The target was a head-to-tail stopper, a protein named for its place at the junction of a phage's head and tail. The site was a patch of strands and adjoining loops carrying both hydrophobic and charged side chains.

Target sequence: MIHIPFTGNLAAQRRITTVHRIDVTEHGADPGADARVQLKDTDSNGVLLCDIRLAPKESRHIAFSPPLYFPAGVYLQVSAGTVRGSVTGE

Starting nanobody: QVQLQESGGGLVQAGGSLRLSCAASERISSFKGMGWFRQAPGREREFLAQIFIKTGATYYAESVKDRTTISRDNAKNTVYLEMNNLNADDTGIYFCAAADSLGIGRPDDFDYWGQGTQVTVSS

Modelled complex:
């Protein structure tokens, strides 16, 4: 199980084809802003598998059962706002 | 026009179990996700569980994950919620919802809503 931290887009992780968990917090300057994080296969043009919205200063902790499958590796796009977090997968 | 109809609500004793059904007016494969929420009087709708229709992946609210199961039957255009070990805090209106998107766990990620079914847990 690999844990990868991120503070912006996460470049394609070819060795991570299953995502078990994502932990993410909106981390913009006070009072914060709405944020959006997208999990895609391969790259920014890849198949979208999960679309996560965050309110200002919100934290989300999402475990998938079964894990989400990314045949060519997980790519994470921060499409709005400022976040930090980690992806856990294998 | 999409219609979702919940059934299986009613009075349940504390410690008992709940099994709800949500029948869709069209094939559930036309949605990207389906899920369950509940609402107690004076409170906001609370997310319980979601299933992504294509992959079968499920996601549960932390507060109920140990005792809750979402499942589907594509042939019957139906999604189910099973919840065990009920207590008074589980009393409320239970809503089925469906999404055209891959959003997760928020009411505004869901595009279609059922009318809701009342569940009352007696002590």
């Amino acid at each position: 199980m690999i844990h990868i931290p991120f503070t912006g887009n996460l470049a394609a992780q070819r060795r991570i084809t299953t995502v078990h968990r994502i932990d993410v917090t909106e981390h913009g300057a006070d009072p914060g802003a709405d944020a959006r994080v997208q999990l895609k296969d391969t790259d920014s043009n890849g198949v979208l598998l999960c679309d996560i919205r965050l309110a200002p200063k919100e934290s989300r902790h999402i475990a998938f059962s079964p894990p989400l499958y990314f045949p060519a590796g997980v790519y994470l796009q921060v499409s709005a706002g400022t976040v930090r977090g980690s992806v856990t997968g294998e | 026009q999409v219609q979702l109809q919940e059934s299986g609500g009613g009075l349940v004793q504390a410690g008992g179990s709940l099994r709800l059904s949500c029948a869709a007016s069209e094939r559930i494969s036309s949605f990207k996700g389906m899920g369950w929420f509940r609402q107690a009087p004076g409170r906001e709708r609370e997310f319980l569980a979601q299933i992504f229709i294509k992959t079968g992946a499920t996601y549960y609210a932390e507060s109920v994950k140990d005792r809750t199961t979402i499942s589907r039957d594509n042939a019957k255009n139906t999604v189910y919620l099973e919840m065990n070990n009920l207590n008074a805090d589980d009393t409320g209106i239970y809503f089925c919802a469906a999404a055209d998107s891959l959003g997760i766990g928020r009411p505004d990620d869901f595009d279609y809503w059922g009318q809701g079914t009342q569940v009352t847990v007696s002590s």

Residues are numbered sequentially along each chain, with no antibody scheme. The site ran from target Leu48 to Leu68, and the nanobody met it with its CDR2 and CDR3 loops. Every structure and every effect on binding described here was computed, and none was measured. Each round made substitutions in the running best, initially the starting nanobody, and was judged against it.

Round 1 made Ala57Thr in CDR2, where the alanine only grazed target Ser65, Pro66 and Leu68. Predicted binding was about the same, and the substitution was not kept. Threonine packed against target Phe64, Pro66 and Leu68 and hydrogen-bonded to the Pro66 backbone, so there was room for more than a methyl group, though filling it this way brought no clear gain.

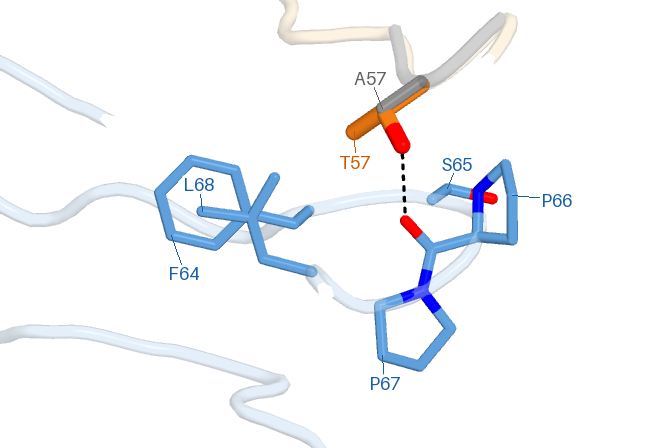
Ala57Thr beside target Phe64, Ser65, Pro66 and Leu68, with the old side chain in gray, the new one in orange and target residues in blue. These views use one predicted model apiece and draw its polar contacts as dashes; the description keeps to bonds found in a majority of the models.

Round 2 combined Thr58Arg in CDR2 with Ile104Phe in CDR3. Thr58 hydrogen-bonded to the backbone of target Ser65, while Ile104 lay against target Cys50, Ile52, Ile62 and Phe64 and made a backbone hydrogen bond to Arg60. Predicted binding was weaker, and both were dropped. The variant had no reliable pose, and this round alone could not separate the two substitutions.

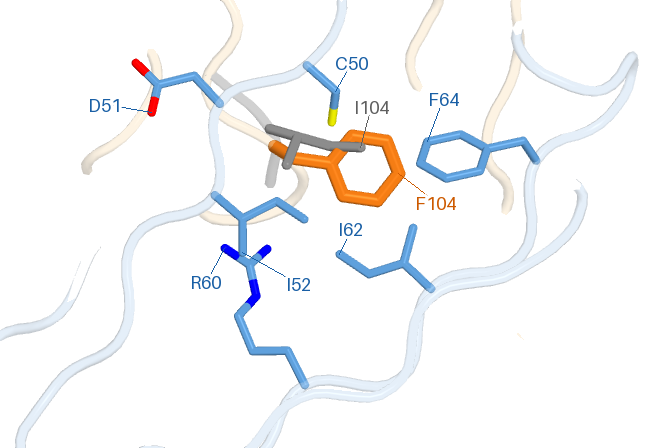
Ile104Phe among target Cys50, Ile52, Arg60, Ile62 and Phe64.

Round 3 tried Leu102Ala in CDR3. The leucine rested on target Leu48 and Leu49, and its backbone paired with that of Asp51. Predicted binding hardly moved, so leucine stayed. Alanine kept these contacts and touched target Cys50, while binder Ile104 gained a backbone bond to Asp51. The main chain probably mattered more here than side-chain size.

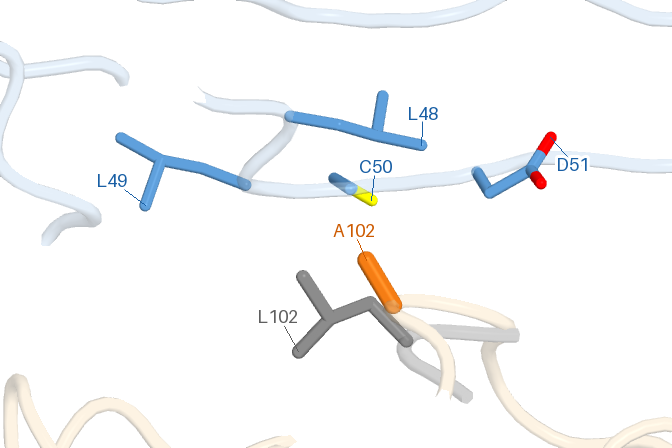
Leu102Ala beside target Leu48, Leu49, Cys50 and Asp51.

Round 4 introduced Gly103Asp at a CDR3 glycine that just brushed target Asp51. The variant, predicted to bind much more weakly, was discarded. It could not be placed with confidence. A carboxylate near Asp51 may have been repelled, and any side chain might disturb this closely fitted stretch of loop.

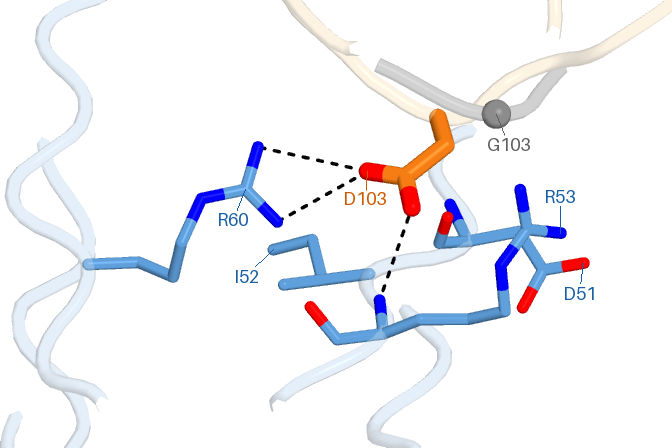
Gly103Asp near target Asp51, Ile52, Arg53 and Arg60.

Round 5 tested Thr58Arg alone, replacing the threonine bonded to the backbone of target Ser65. Predicted binding was much stronger, and this became the running best. Arginine kept the backbone pairing but showed no new contact to explain the gain. The result also pointed to Phe104 as the problem in round 2, perhaps because its ring fitted poorly where isoleucine had sat.

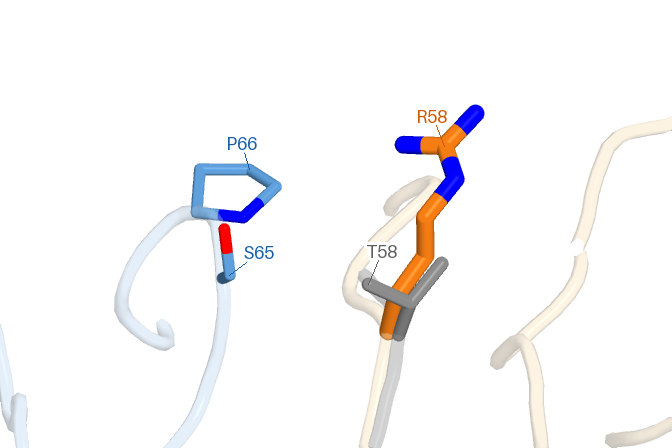
Thr58Arg beside target Ser65 and Pro66.

Round 6 changed the same position with Arg58Asn, the arginine having been paired backbone to backbone with target Ser65. Binding was predicted to be much weaker, so arginine remained. Asparagine kept the pairing and added a hydrogen bond to the Ser65 backbone, and binder Glu62 formed a salt bridge with target Arg21. These contacts did not explain the loss, but a long, basic side chain seemed to suit position 58 better than a short, polar one.

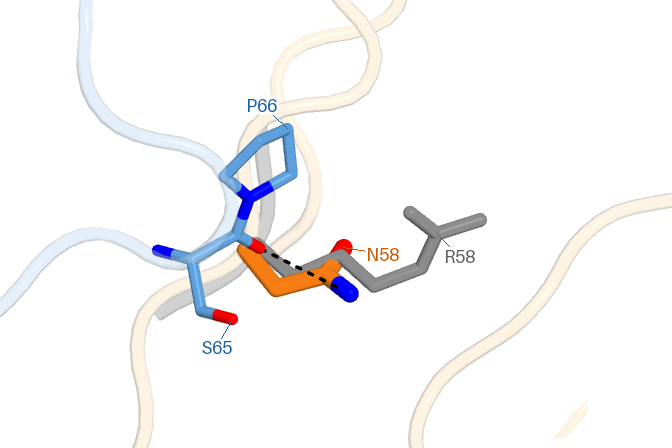
Arg58Asn beside target Ser65 and Pro66.

Round 7 paired Tyr59Lys in CDR2 with Asp108Trp in CDR3. Tyr59 packed against target Ile62, and Asp108 held target Arg53 through a salt bridge and a backbone hydrogen bond. Predicted binding became much weaker, and neither was kept. No trustworthy pose emerged. Putting a charge beside a hydrophobic residue and removing an arginine's acidic partner were both plausible causes.

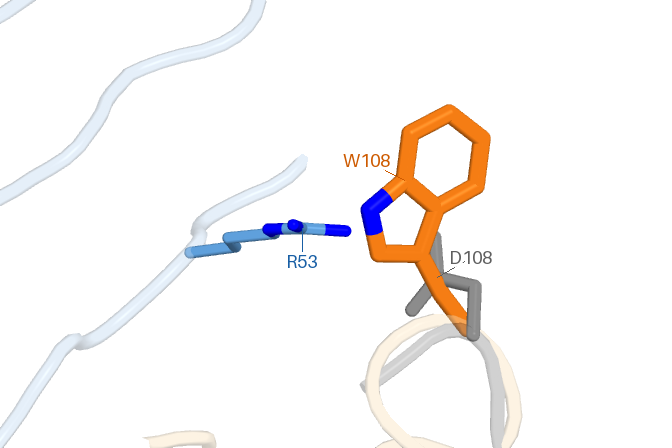
Asp108Trp near target Arg53, with the variant laid onto the earlier design's pose.

Round 8 made Ile104Val and Asp109Phe, both in CDR3. Ile104 sat in the hydrophobic patch around target Cys50 and Ile62, and Asp109 formed a salt bridge with target Arg53. The pair gave much weaker predicted binding and was set aside. The pose was uncertain, but valine would fill less of the patch and phenylalanine could not supply the lost charge. Either might have been responsible.

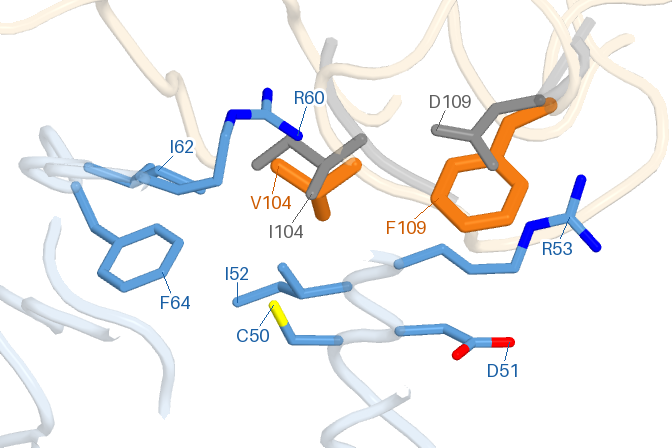
Ile104Val and Asp109Phe with target Cys50, Ile52, Arg53, Ile62 and Phe64.

Round 9 introduced Phe52Leu in CDR2, where the binder's ring leaned on target Phe64. Predicted binding was stronger, and the variant became the running best. Leucine made only light contact with target Leu49, Phe64 and Leu68, so added packing was not the explanation. A smaller hydrophobic residue may have let the neighboring loops settle more easily.

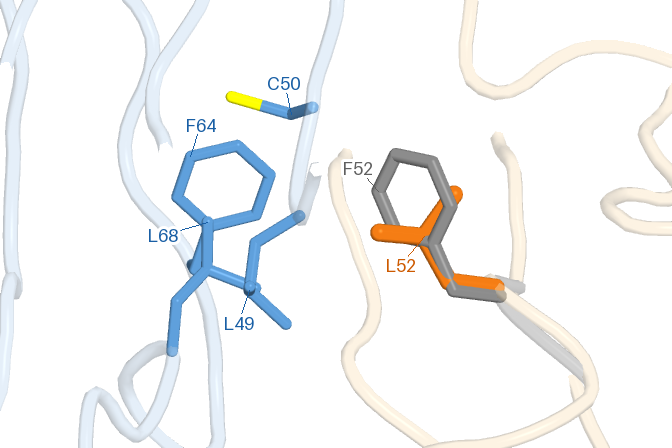
Phe52Leu near target Leu49, Cys50, Phe64 and Leu68.

Round 10 tried Arg106Tyr in CDR3. The arginine formed a salt bridge with target Glu58 while lying against the like charges of target Arg53 and Arg60. Much weaker binding was predicted, and arginine stayed. Tyrosine packed on all three residues and hydrogen-bonded to Glu58. In this background, relief from repulsion apparently did not make up for the lost salt bridge.

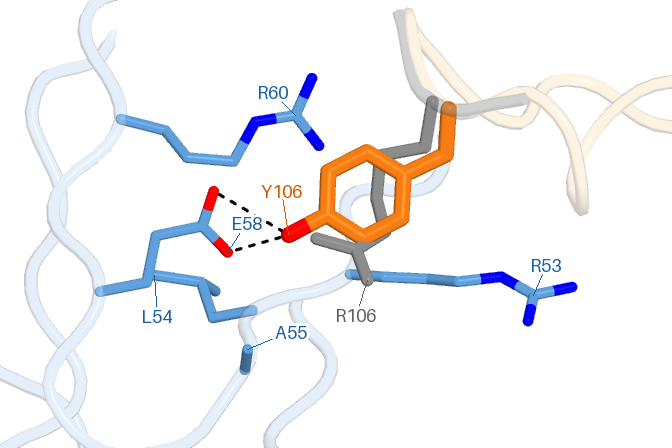
Arg106Tyr among target Arg53, Ala55, Glu58 and Arg60.

Round 11 made Ile104Gln. The isoleucine packed against target Cys50, Ile62 and Phe64, with backbone hydrogen bonds to Asp51 and Arg60. Predicted binding was far weaker, leaving the running best unchanged. No dependable pose was found. A polar amide is costly to bury among hydrophobic residues, and together with the earlier variants this suggested a need for both isoleucine's shape and its nonpolar character.

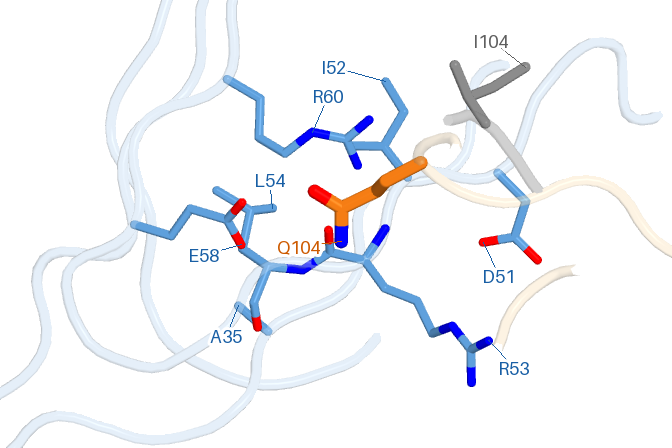
Ile104Gln near target Asp51, Ile52, Arg53 and Arg60, with the variant laid onto the earlier design's pose.

Round 12 combined Leu102Ile and Arg106Trp. Leu102 lay along target Leu48, Leu49 and Cys50 and paired with the Asp51 backbone, while Arg106 reached between target Arg53 and Arg60 to Glu58. This pair was predicted to bind much more weakly and was dropped. With the pose unresolved, the cause could have been branching close to the paired backbone, a bulky indole replacing the salt bridge, or both.

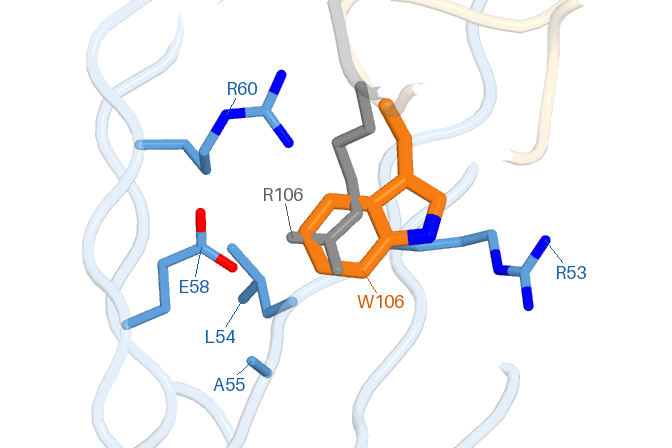
Arg106Trp near target Arg53, Ala55, Glu58 and Arg60.

Round 13 made Tyr59Val together with Arg106Tyr. Tyr59 now touched target Ile62 and Phe64, and Arg106 still bridged to target Glu58. Predicted binding was stronger, and both entered the running best. Valine covered the same hydrophobic residues, while Tyr106 packed on target Arg53, Glu58 and Arg60 and hydrogen-bonded to Glu58 and the Ala55 backbone.

Since Tyr106 alone had given much weaker predicted binding in round 10, its value evidently depended on position 59. Valine may have let the nanobody sit slightly differently, bringing Ala55 within reach. Val59 was never tested alone, so it could also have been helping in spite of the tyrosine.

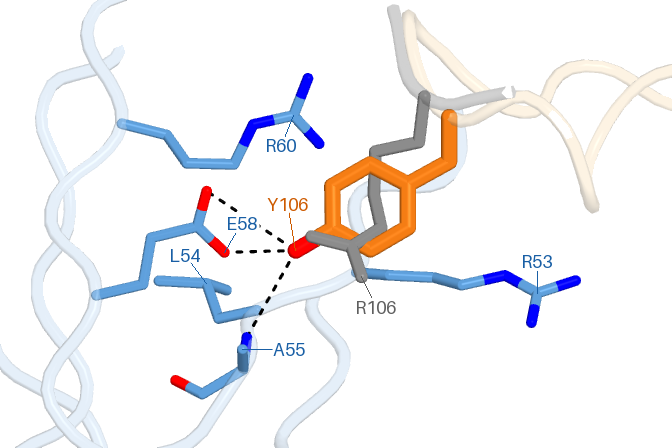
Arg106Tyr with target Arg53, Leu54, Ala55, Glu58 and Arg60.

Round 14 tried Ala99Ser at a CDR3 position with no lasting target contact. Predicted binding was essentially unchanged, and alanine was retained. Serine did not engage the target either, consistent with a small change away from the interface.

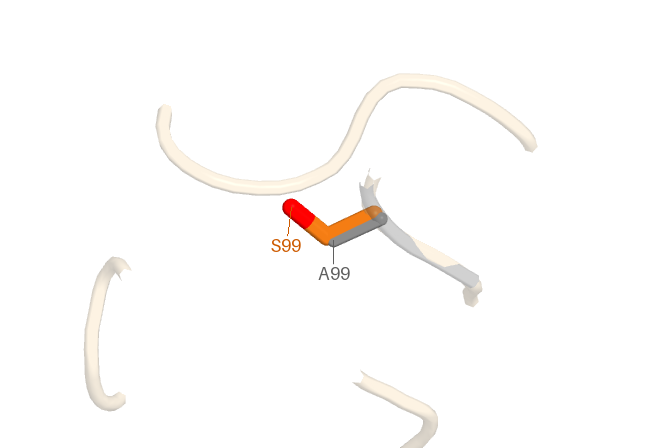
Ala99Ser, with no target residue close enough to be drawn.

Round 15 paired Leu102Asn with Gly103Tyr. Leu102 touched target Leu48 and Leu49 and paired with the Asp51 backbone, which lay beside the lightly contacting Gly103. Binding was predicted to be much weaker, and neither was adopted.

Asn102 kept the pairing, packed on target Leu49 and Cys50 and hydrogen-bonded to the Leu48 backbone. Tyr103 bonded to target Arg36 and packed against it, Asp51, Ile52 and Arg53. Binder Thr55 and Asp109 also gained packing, on target Leu68 and Arg53 respectively. New contacts thus did not ensure a better design, and a polar residue beside leucines or the loss of glycine's flexibility may have outweighed them.

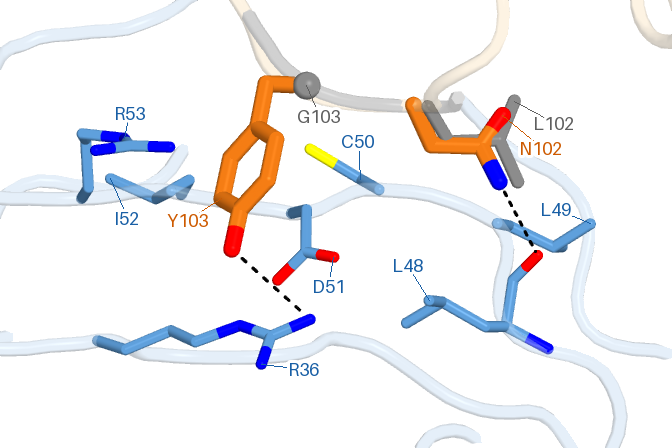
Leu102Asn and Gly103Tyr with target Arg36, Leu48, Leu49, Asp51 and Arg53.

Round 16 restored two starting residues with Arg58Thr and Val59Tyr. Arg58 was hydrogen-bonded to the backbone of target Ser65, and Val59 packed on target Ile62 and Phe64. The reversions made predicted binding much weaker and were discarded. Threonine kept the Ser65 bonds, while tyrosine touched only Ile62. Their shares could not be separated, but the result agreed with rounds 5 and 13.

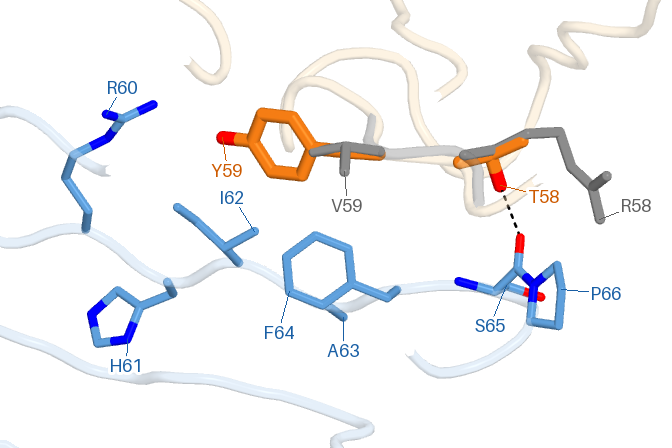
Arg58Thr and Val59Tyr along target Ile62, Phe64 and Ser65.

Round 17 combined Ala57Val and Arg58Lys. Ala57 skimmed target Ser65, Pro66 and Leu68, and Arg58 bonded to the Ser65 backbone. Stronger binding was predicted, making this the running best. Valine packed on target Phe64 and Leu68, and lysine preserved the backbone pairing and positive charge. A fully nonpolar side chain may have suited that surface better than the threonine of round 1, although neither substitution was tested alone.

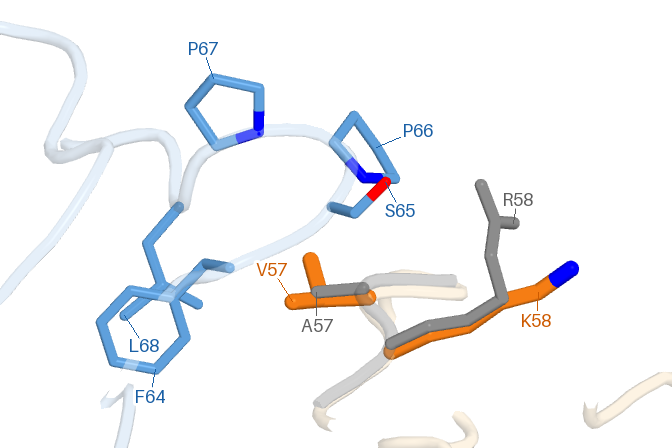
Ala57Val and Arg58Lys beside target Phe64, Ser65, Pro66 and Leu68.

Round 18 introduced Gly105Tyr in CDR3, where glycine made slight contact with target Arg60. Predicted binding was much weaker, so glycine stayed. The ring packed on Arg60, but binder Tyr106 lost its hydrogen bonds to target Ala55 and Glu58, and binder Leu102 lost contact with target Cys50. The added bulk probably shifted the loop.

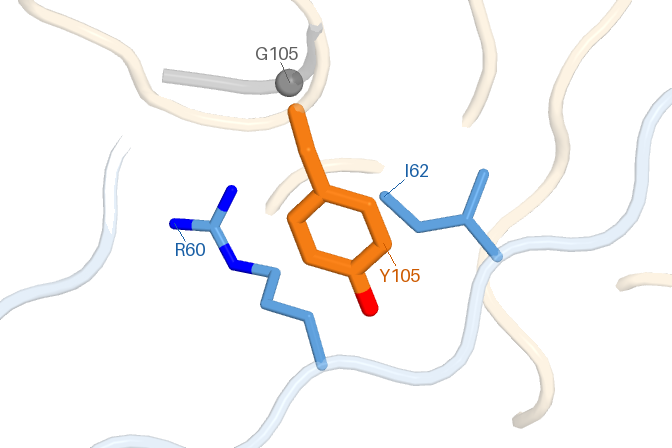
Gly105Tyr beside target Arg60 and Ile62.

Round 19 made Val59Ile, at the valine resting on target Ile62 and Phe64. Predicted binding stayed about level, and valine was kept. Isoleucine touched the same residues, while binder Leu102 lost its contact with target Cys50. Either branched aliphatic side chain seemed adequate here.

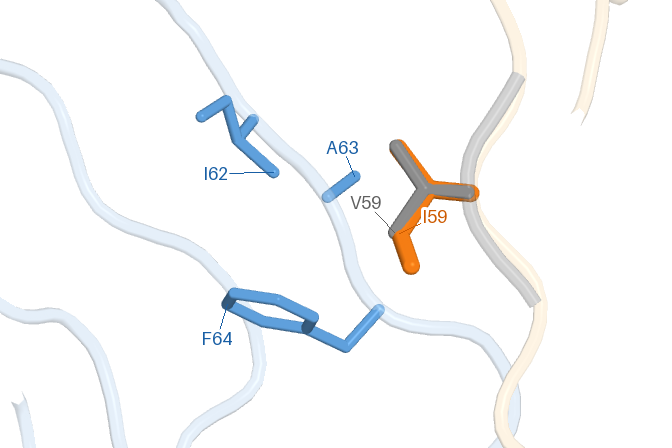
Val59Ile beside target Ile62, Ala63 and Phe64.

The best design overall came from round 17 and differed from the start by Phe52Leu, Ala57Val, Thr58Lys, Tyr59Val and Arg106Tyr. Its interface was modelled with confidence, and its predicted binding was much stronger than that of the starting nanobody.

Final nanobody: QVQLQESGGGLVQAGGSLRLSCAASERISSFKGMGWFRQAPGREREFLAQILIKTGVKVYAESVKDRTTISRDNAKNTVYLEMNNLNADDTGIYFCAAADSLGIGYPDDFDYWGQGTQVTVSS

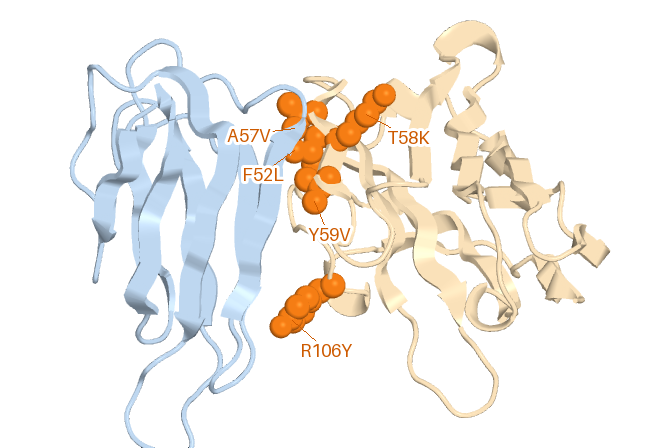
The whole final complex, with the target in pale blue, the binder in pale orange and side chains that differ from the start as orange spheres.

The predictions favored a binder that paired its backbone with the target at two places, binder 58 with target Ser65 and binder 102 and 104 with target Asp51. Between them, the hydrophobic surface of target Leu49, Cys50, Ile62, Phe64 and Leu68 suited aliphatic side chains: isoleucine at binder 104, valine or isoleucine at 59, leucine at 52, leucine or alanine at 102, and valine at 57, as tested alongside Lys58. Position 58 did best with a long, basic residue, for reasons the contacts did not reveal.

At the charged edge, the favored designs kept binder Asp108 and Asp109 as acidic partners for target Arg53, though these were only ever replaced alongside other substitutions. Tyrosine at binder 106 fitted among target Arg53, Glu58 and Arg60, but was favored only in company with Val59. The predictions argued against replacing Ile104, adding side chains at Gly103 or Gly105, placing short polar residues at 58, and judging a substitution by its new contacts alone.